Researcher: The starting design is a 67-residue minibinder against a NUDIX domain-containing protein from a Pseudomonadales bacterium.

Target: MLTFDDDNRRFTYRTVGILIHQGKVLLQSSPDDDYWALPGGRVEHGESALESLVREIKEEMDVVATSTRPLWIVDNHFEEFGMVCHELGMYCEVTVDPDSYIYSASEFEGVERDKDLIFRWFELAEIGETELYPAFLRQSLLNLPDELQYICHRDDT

Starting binder: MFRIEILDDDGEVVATFTSESPSALEAIEEFVEARVEAIRNGVDPEDAIDQFIQALDDNPDFTPDDR

This is the structural model for those sequences.
Amino acid sequence: MLTFDDDNRRFTYRTVGILIHQGKVLLQSSPDDDYWALPGGRVEHGESALESLVREIKEEMDVVATSTRPLWIVDNHFEEFGMVCHELGMYCEVTVDPDSYIYSASEFEGVERDKDLIFRWFELAEIGETELYPAFLRQSLLNLPDELQYICHRDDT
Amino acid sequence: MFRIEILDDDGEVVATFTSESPSALEAIEEFVEARVEAIRNGVDPEDAIDQFIQALDDNPDFTPDDR
């Protein structure tokens, strides 16, 4: 498992998928959340980040990622509720079969049995006003890099 | 050709590397995985940006692009 806790410190290694279609980006949420996030999940033991991403997309949406292109390695440091958190994330642009059902409606439910995920397409032009986390995405999704970037992000100062 | 940019805390590109190796992305993933394992063992270098740059600089499949 690629999440470790030690006293008040937590580390997580995540993989994240960016699906863009006709000027819109796919985000997910759940009934207990008041915010949106990109699809993805934790990198599992014995999988690369890219393999974990393909697995998560298949599990959550029942579609096959036909290509993945890494855009960012995000080294994020933040503090929440007394926990010192460190998150490494592999953010990848993802392509899915253009005939997939995920393009047929503005919103759809996730297919993973024990999760109540809702997926919704958001206009990129409006993403800056969306409760999307991590917050850096509200600007970065508007201008995807041509080349892989390593980014270090710290909440304090 | 594979290319990676390393940004500092202010969002400025401080290094760029290129590679013609077909395994360049795998090497990057291996470096990230090595850092995850170091963190698991309680080792997280205070200068992560410099460590990442040094790892690429030490890899003969990568060439710094300073022009």

How does it sit?

Modeller: Its first strand pairs with the target's strand through backbone hydrogen bonds to L148 and Y150. Its first helix lies across target F4, F11, Y13, P70 and I73, and its second helix meets target Y150 and C152. All structures and binding effects here are computed predictions, not experimental findings.

Researcher: The first round is D57A, in the binder's second helix, where the aspartate has no steady target contact. What happens to binding?

Modeller: It is predicted to stay level. Alanine makes no steady contact either, so the position seems to lie outside the interface. The starting design stays.

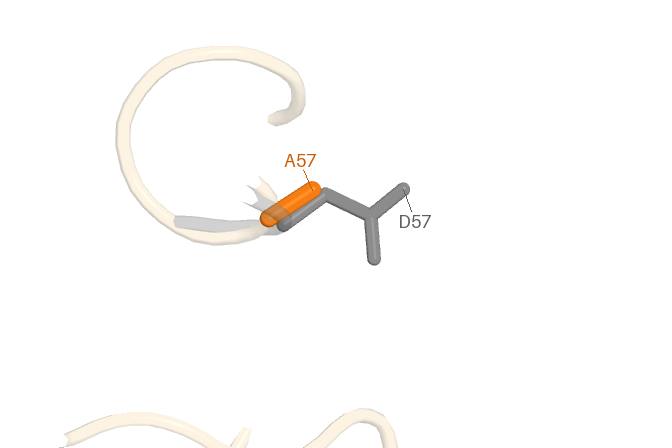
D57A, with no target residue near enough to draw; close-ups show old side chains in gray, new ones in orange and target residues in blue. Only one of the repeated predictions is pictured each time, with dashes for its possible hydrogen bonds; only those that persist from model to model count as bonds in the text.

Researcher: What consequence does E5F+E29L have? Binder E5 pairs with the target strand and hydrogen-bonds to target Q149, while E29, in the first helix, grazes target S48, L50 and M90.

Modeller: Predicted binding becomes much weaker. F5 keeps the pairing and lies against target E147 and Q149, and L29 meets target L50 and M90. Losing the Q149 hydrogen bond may matter, but neither swap can be singled out.

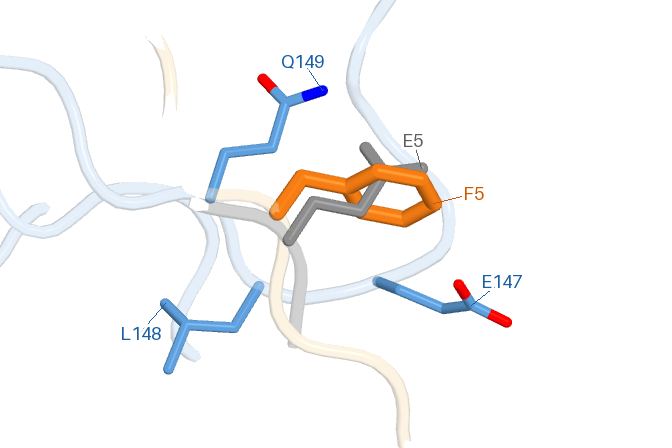
E5F with target E147, L148 and Q149.

Researcher: Is binding impaired by I6Y? This binder strand residue rests against target Y150.

Modeller: Yes, severely, in the prediction. Tyrosine reaches target Y150 and C152, while binder I49 loses C152. The larger ring may crowd its neighbours.

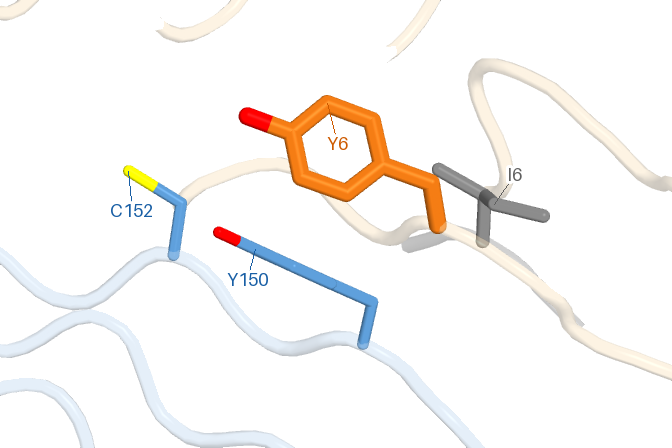
I6Y with target Y150 and C152.

Researcher: Predict the effect of R3K+S23R on complex formation. Binder R3, in the strand, touches target E147, and S23, in a loop, has no steady target contact.

Modeller: Complex formation is predicted to be favoured, and both swaps carry forward. K3 still touches target E147 and R23 finds no steady partner, so the contacts don't explain the gain.

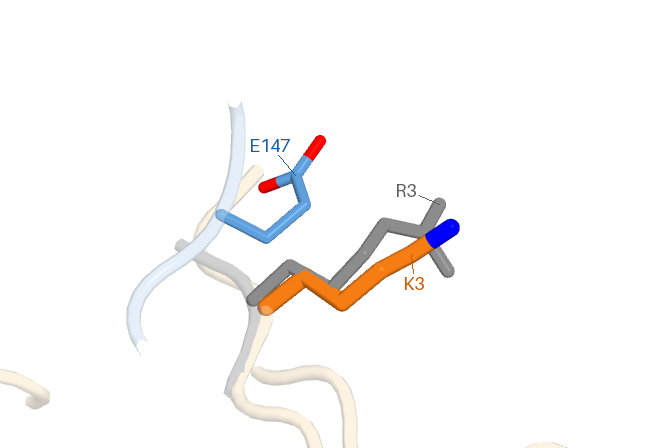
R3K with target E147.

Researcher: Is I4L likely to be harmful? The binder's isoleucine sits in the strand against target L148.

Modeller: Yes, it is predicted to harm binding. Leucine keeps target L148 and adds Q149, but it lacks isoleucine's branch next to the backbone, which generally suits strands. That may be the cost.

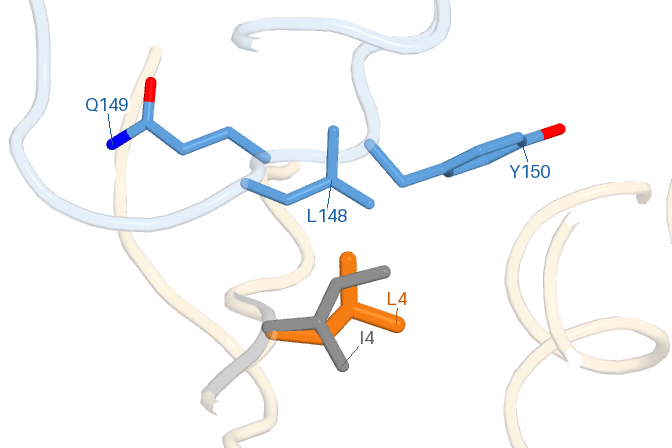
I4L with target L148, Q149 and Y150.

Researcher: Binder R35, in the first helix, forms a salt bridge with target D75 and a hydrogen bond with target Y150. Is R35Q tighter or looser than the best design so far?

Modeller: Tighter, by prediction, and it is kept. Glutamine gives up the salt bridge, retains the Y150 bond and settles against target L88. Binder P45 now meets target H86, and K3 pairs with the target's L148 backbone, though some other packing goes. A smaller, neutral side chain may fit this partly hydrophobic spot better.

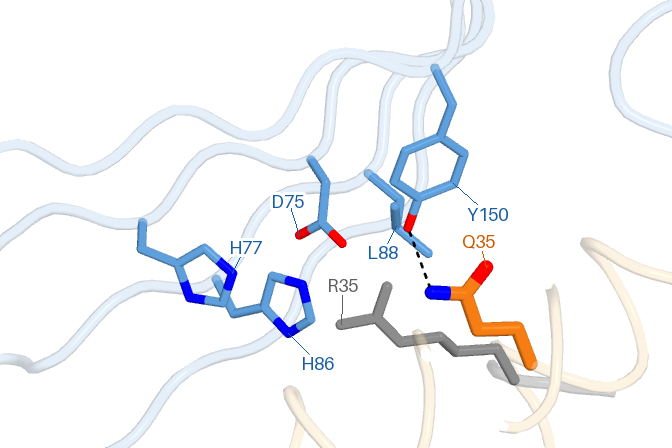
R35Q with target D75, H77, H86, L88 and Y150.

Researcher: What happens with I49R? In the binder's second helix, I49 now leans on target D75.

Modeller: Predicted binding improves, so R49 joins the best design so far. It lies against target Y150 and C152, where its long stem may provide useful packing. It shows no salt bridge to target D75.

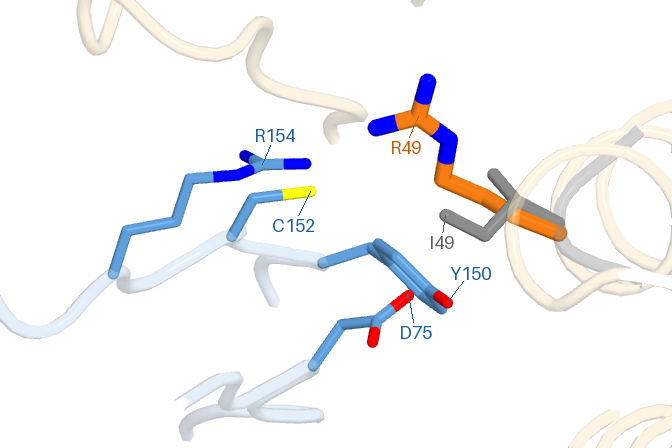
I49R with target D75, Y150, C152 and R154.

Researcher: What follows from L25I+I39L, both in the binder's first helix? L25 touches target L50 and P70, and I39 touches target F4, F11 and H86.

Modeller: Predicted binding is essentially unchanged, and the pair is not kept. I25 holds target P70 and L39 holds F11 and H86, while the L50 and F4 contacts drop away. Similar hydrophobic side chains seem tolerated, at least together.

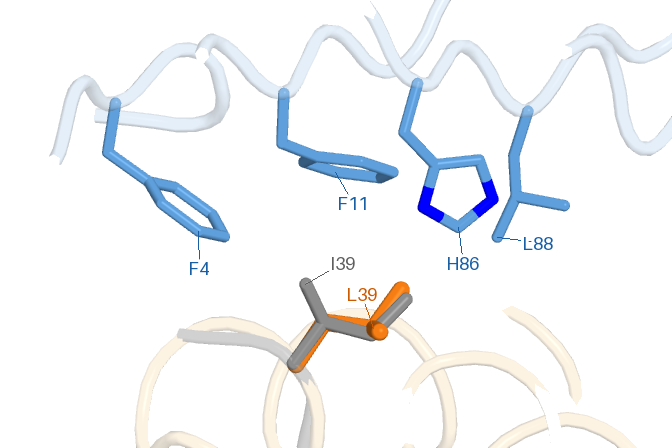
I39L with target F4, F11, H86 and L88.

Researcher: Does L7T impair binding? Binder L7 covers target Q149 and I151, and its backbone pairs with target Y150.

Modeller: Yes, the prediction is weaker. Threonine keeps the backbone pairing but loses the side-chain packing, and binder E5 loses its bond to target Q149. Threonine is probably too short and polar to cover this surface.

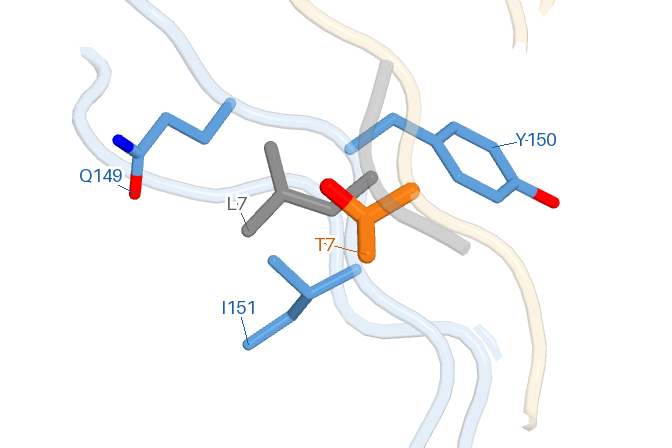
L7T with target Q149, Y150 and I151.

Researcher: How does I6F+E29R affect complex formation? Binder I6 now only brushes target Y150. E29 hydrogen-bonds to target S48 and the backbone of A49 and L50, and also rests on L50.

Modeller: The complex is predicted to be disfavoured. F6 meets target Y150, and R29 keeps the L50 contact without the hydrogen bonds. A carboxylate suits the exposed backbone amides at a helix start, which arginine cannot cap. Still, tyrosine at binder position 6 fared badly, so either swap could be responsible.

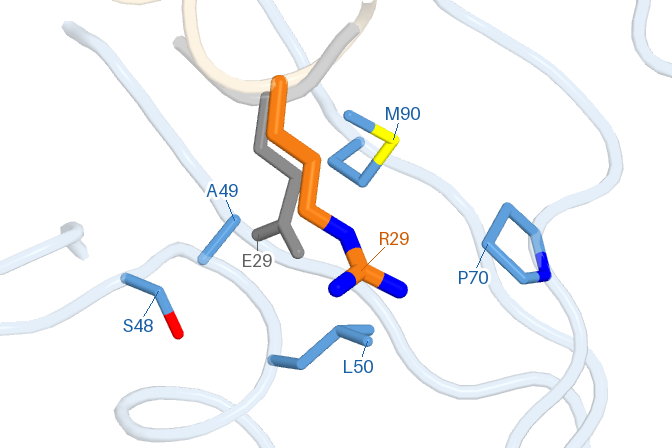
E29R with target S48, A49, L50, P70 and M90.

Researcher: Is K3A likely to do harm? Binder K3 touches target E147 and pairs with the backbone of target L148.

Modeller: No, it is predicted to be neutral, and lysine stays. Alanine still touches E147, although the backbone bond goes. A positive charge seems dispensable here.

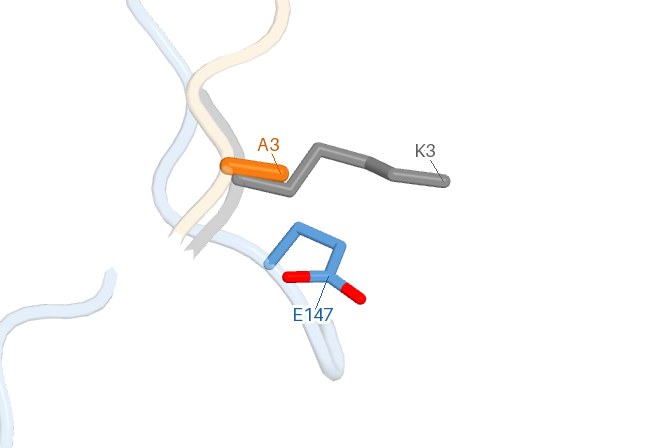
K3A with target E147.

Researcher: Binder D9, in a loop, forms a salt bridge with target R154. Is D9E tighter or looser?

Modeller: Neither; predicted affinity about matches the best design so far, which stands. Glutamate keeps the salt bridge, and the loop presumably accommodates the extra length.

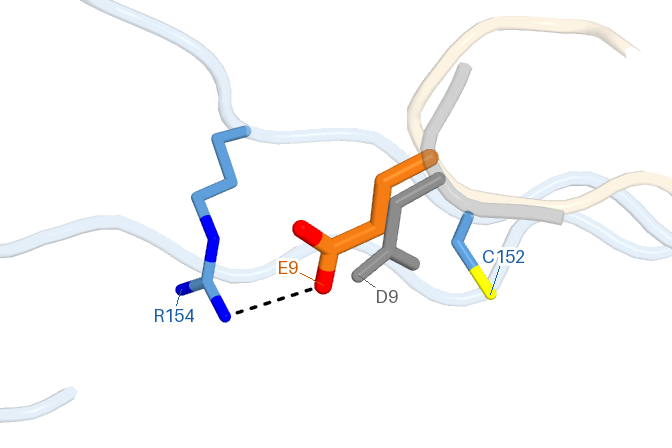
D9E with target C152 and R154.

Researcher: What happens with I4L+E5D? Binder I4 rests on target L148, and E5 pairs with the target strand and bonds to Q149.

Modeller: Predicted binding deteriorates. L4 again touches target L148 and Q149. D5 keeps the pairing but loses the Q149 bond, perhaps through shorter reach. I4L was already unfavourable alone, so aspartate's share is unclear.

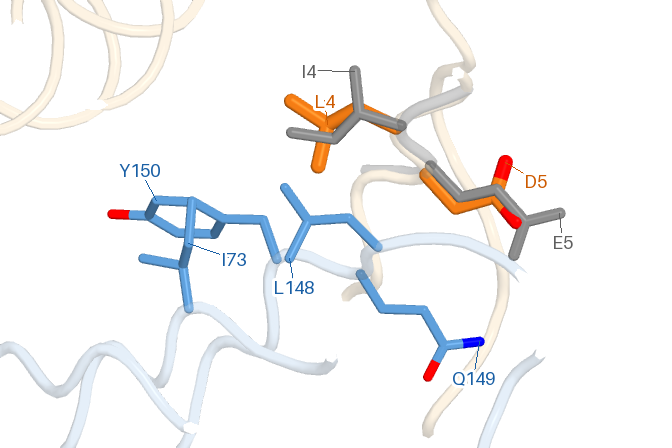
I4L+E5D with target I73, L148, Q149 and Y150.

Researcher: What does Q35F+F52Y do? Binder Q35 touches target L88 and bonds to Y150, while F52, in the second helix, sits against target I73 and Y150.

Modeller: Predicted binding becomes far weaker. F35 meets target H86 and L88 but cannot make the Y150 hydrogen bond, and Y52 keeps Y150 but loses I73. A missing polar partner or an awkward hydroxyl could each contribute.

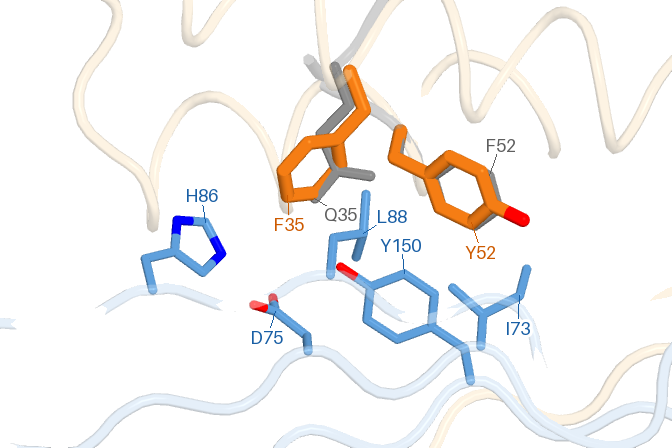
Q35F+F52Y with target I73, D75, H86, L88 and Y150.

Researcher: Is binding impaired by E5K+I39S? Binder E5 supplies strand pairing and the bond to target Q149, and I39 covers target F4, F11 and H86.

Modeller: Yes, greatly, according to the prediction. K5 keeps the pairing and trades the Q149 bond for a salt bridge with target E147. S39 hydrogen-bonds to target R9 and H86 but loses F4, and neighbouring packing slips. The new polar contacts apparently cannot repay these combined losses.

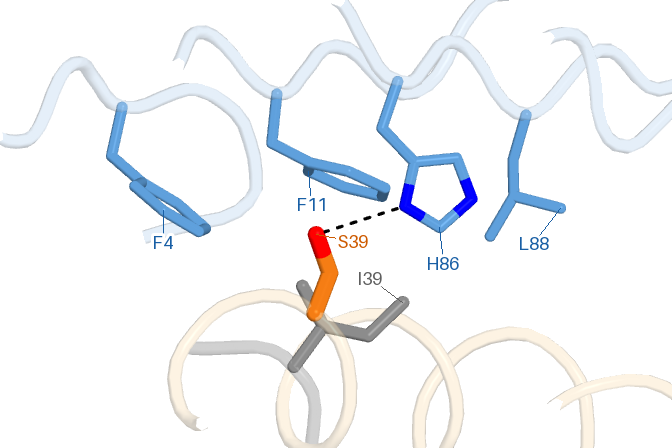
I39S with target F4, F11, H86 and L88.

Researcher: Predict the effect of I4N, replacing the binder isoleucine beside target L148.

Modeller: Complex formation is predicted to be strongly disfavoured. Asparagine still touches L148, but it is polar and a poor strand former. Taken with the milder loss for leucine, this suggests that both hydrophobicity and shape matter.

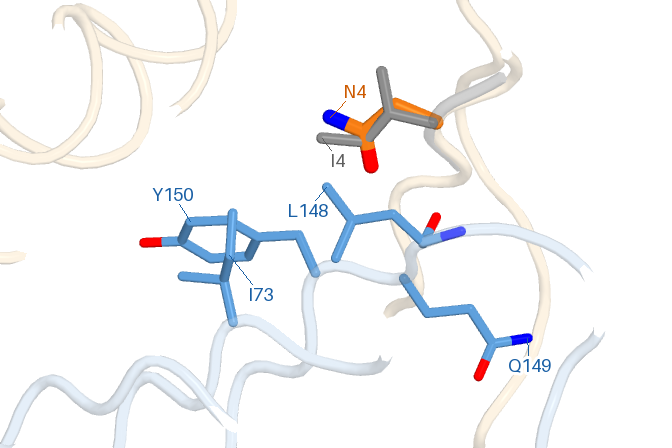
I4N with target I73, L148, Q149 and Y150.

Researcher: Is K3H+V36Y likely to hurt? Binder K3 contacts target E147 and the L148 backbone, and V36, in the first helix, sits against target F11 and Y13.

Modeller: Yes, a large loss is predicted. H3 keeps only E147. Y36 leaves target F11, keeps Y13 and reaches L2, T3 and F4, bonding to the T3 backbone, while binder I39 loses F4. Since binder position 3 tolerated alanine, tyrosine's bulk is the likelier cause, though it isn't isolated.

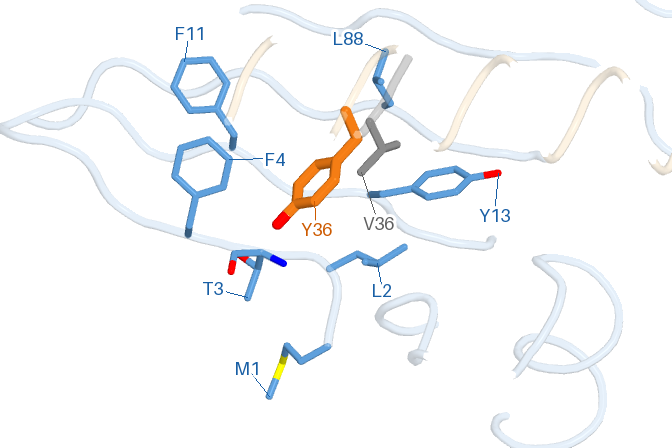
V36Y with target M1, L2, T3, F4, F11, Y13 and L88.

Researcher: Is L25Y+E29V tighter or looser than the best design so far? Binder L25 touches target L50 and P70, and E29 hydrogen-bonds to target S48, A49 and L50.

Modeller: Much looser, by prediction. Y25 keeps only target P70, and V29 merely skims target S48 and M90. Losing both the hydrogen bonds and the hold on L50 plausibly loosens this end of the binder's helix.

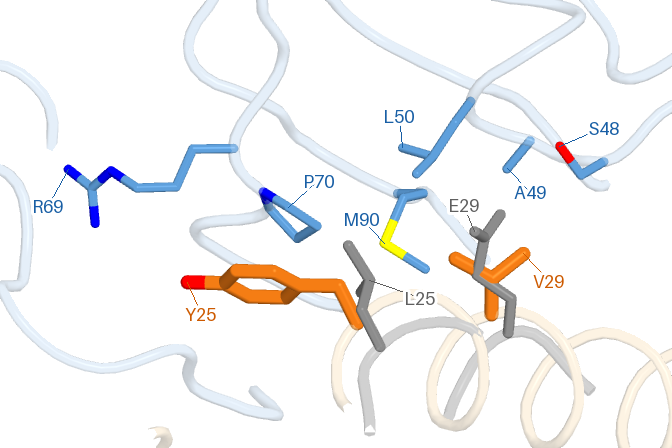
L25Y+E29V with target S48, A49, L50, R69, P70 and M90.

Researcher: Which design comes out best overall?

Modeller: The one carrying R3K+S23R+R35Q+I49R. It is predicted to bind far better than the start, with a confidently modelled interface.

Final binder: MFKIEILDDDGEVVATFTSESPRALEAIEEFVEAQVEAIRNGVDPEDARDQFIQALDDNPDFTPDDR

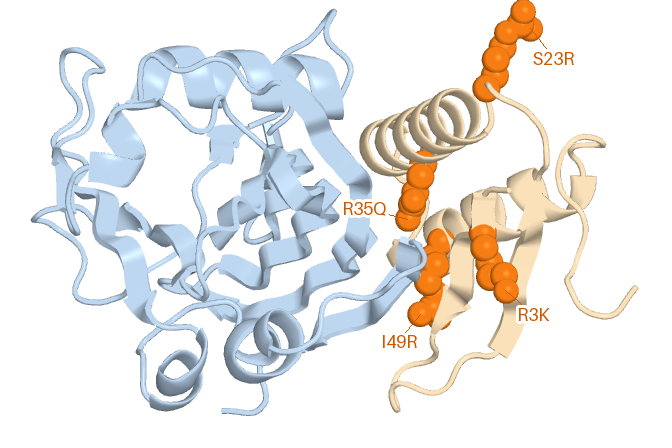
The final complex, with the target pale blue, the binder pale orange and side chains that differ from the start as orange spheres.

Researcher: What does this target want from a binder?

Modeller: The predictions favour a strand paired with target L148 and Y150, with isoleucine at binder positions 4 and 6 and leucine at 7 covering target Q149 and I151. Glutamate at binder 5 bonds to target Q149, and either acid at 9 pairs with target R154. Binder positions 3 and 57 tolerate alanine.

On the binder's helices, they favour modest hydrophobic side chains at 25, 36 and 39, facing target P70 and the aromatic patch of F4, F11 and Y13. Glutamine at 35 and arginine at 49 suit the surface around target Y150. Binder E29, bonded at target S48 to L50, and F52, against target I73 and Y150, also look worth keeping, although the evidence for them and for positions 5, 25, 36 and 39 comes only from paired swaps.

The predictions argue against introducing aromatic rings at these contact positions, putting small polar residues in place of hydrophobic ones, and assuming that an extra contact or salt bridge means a better fit.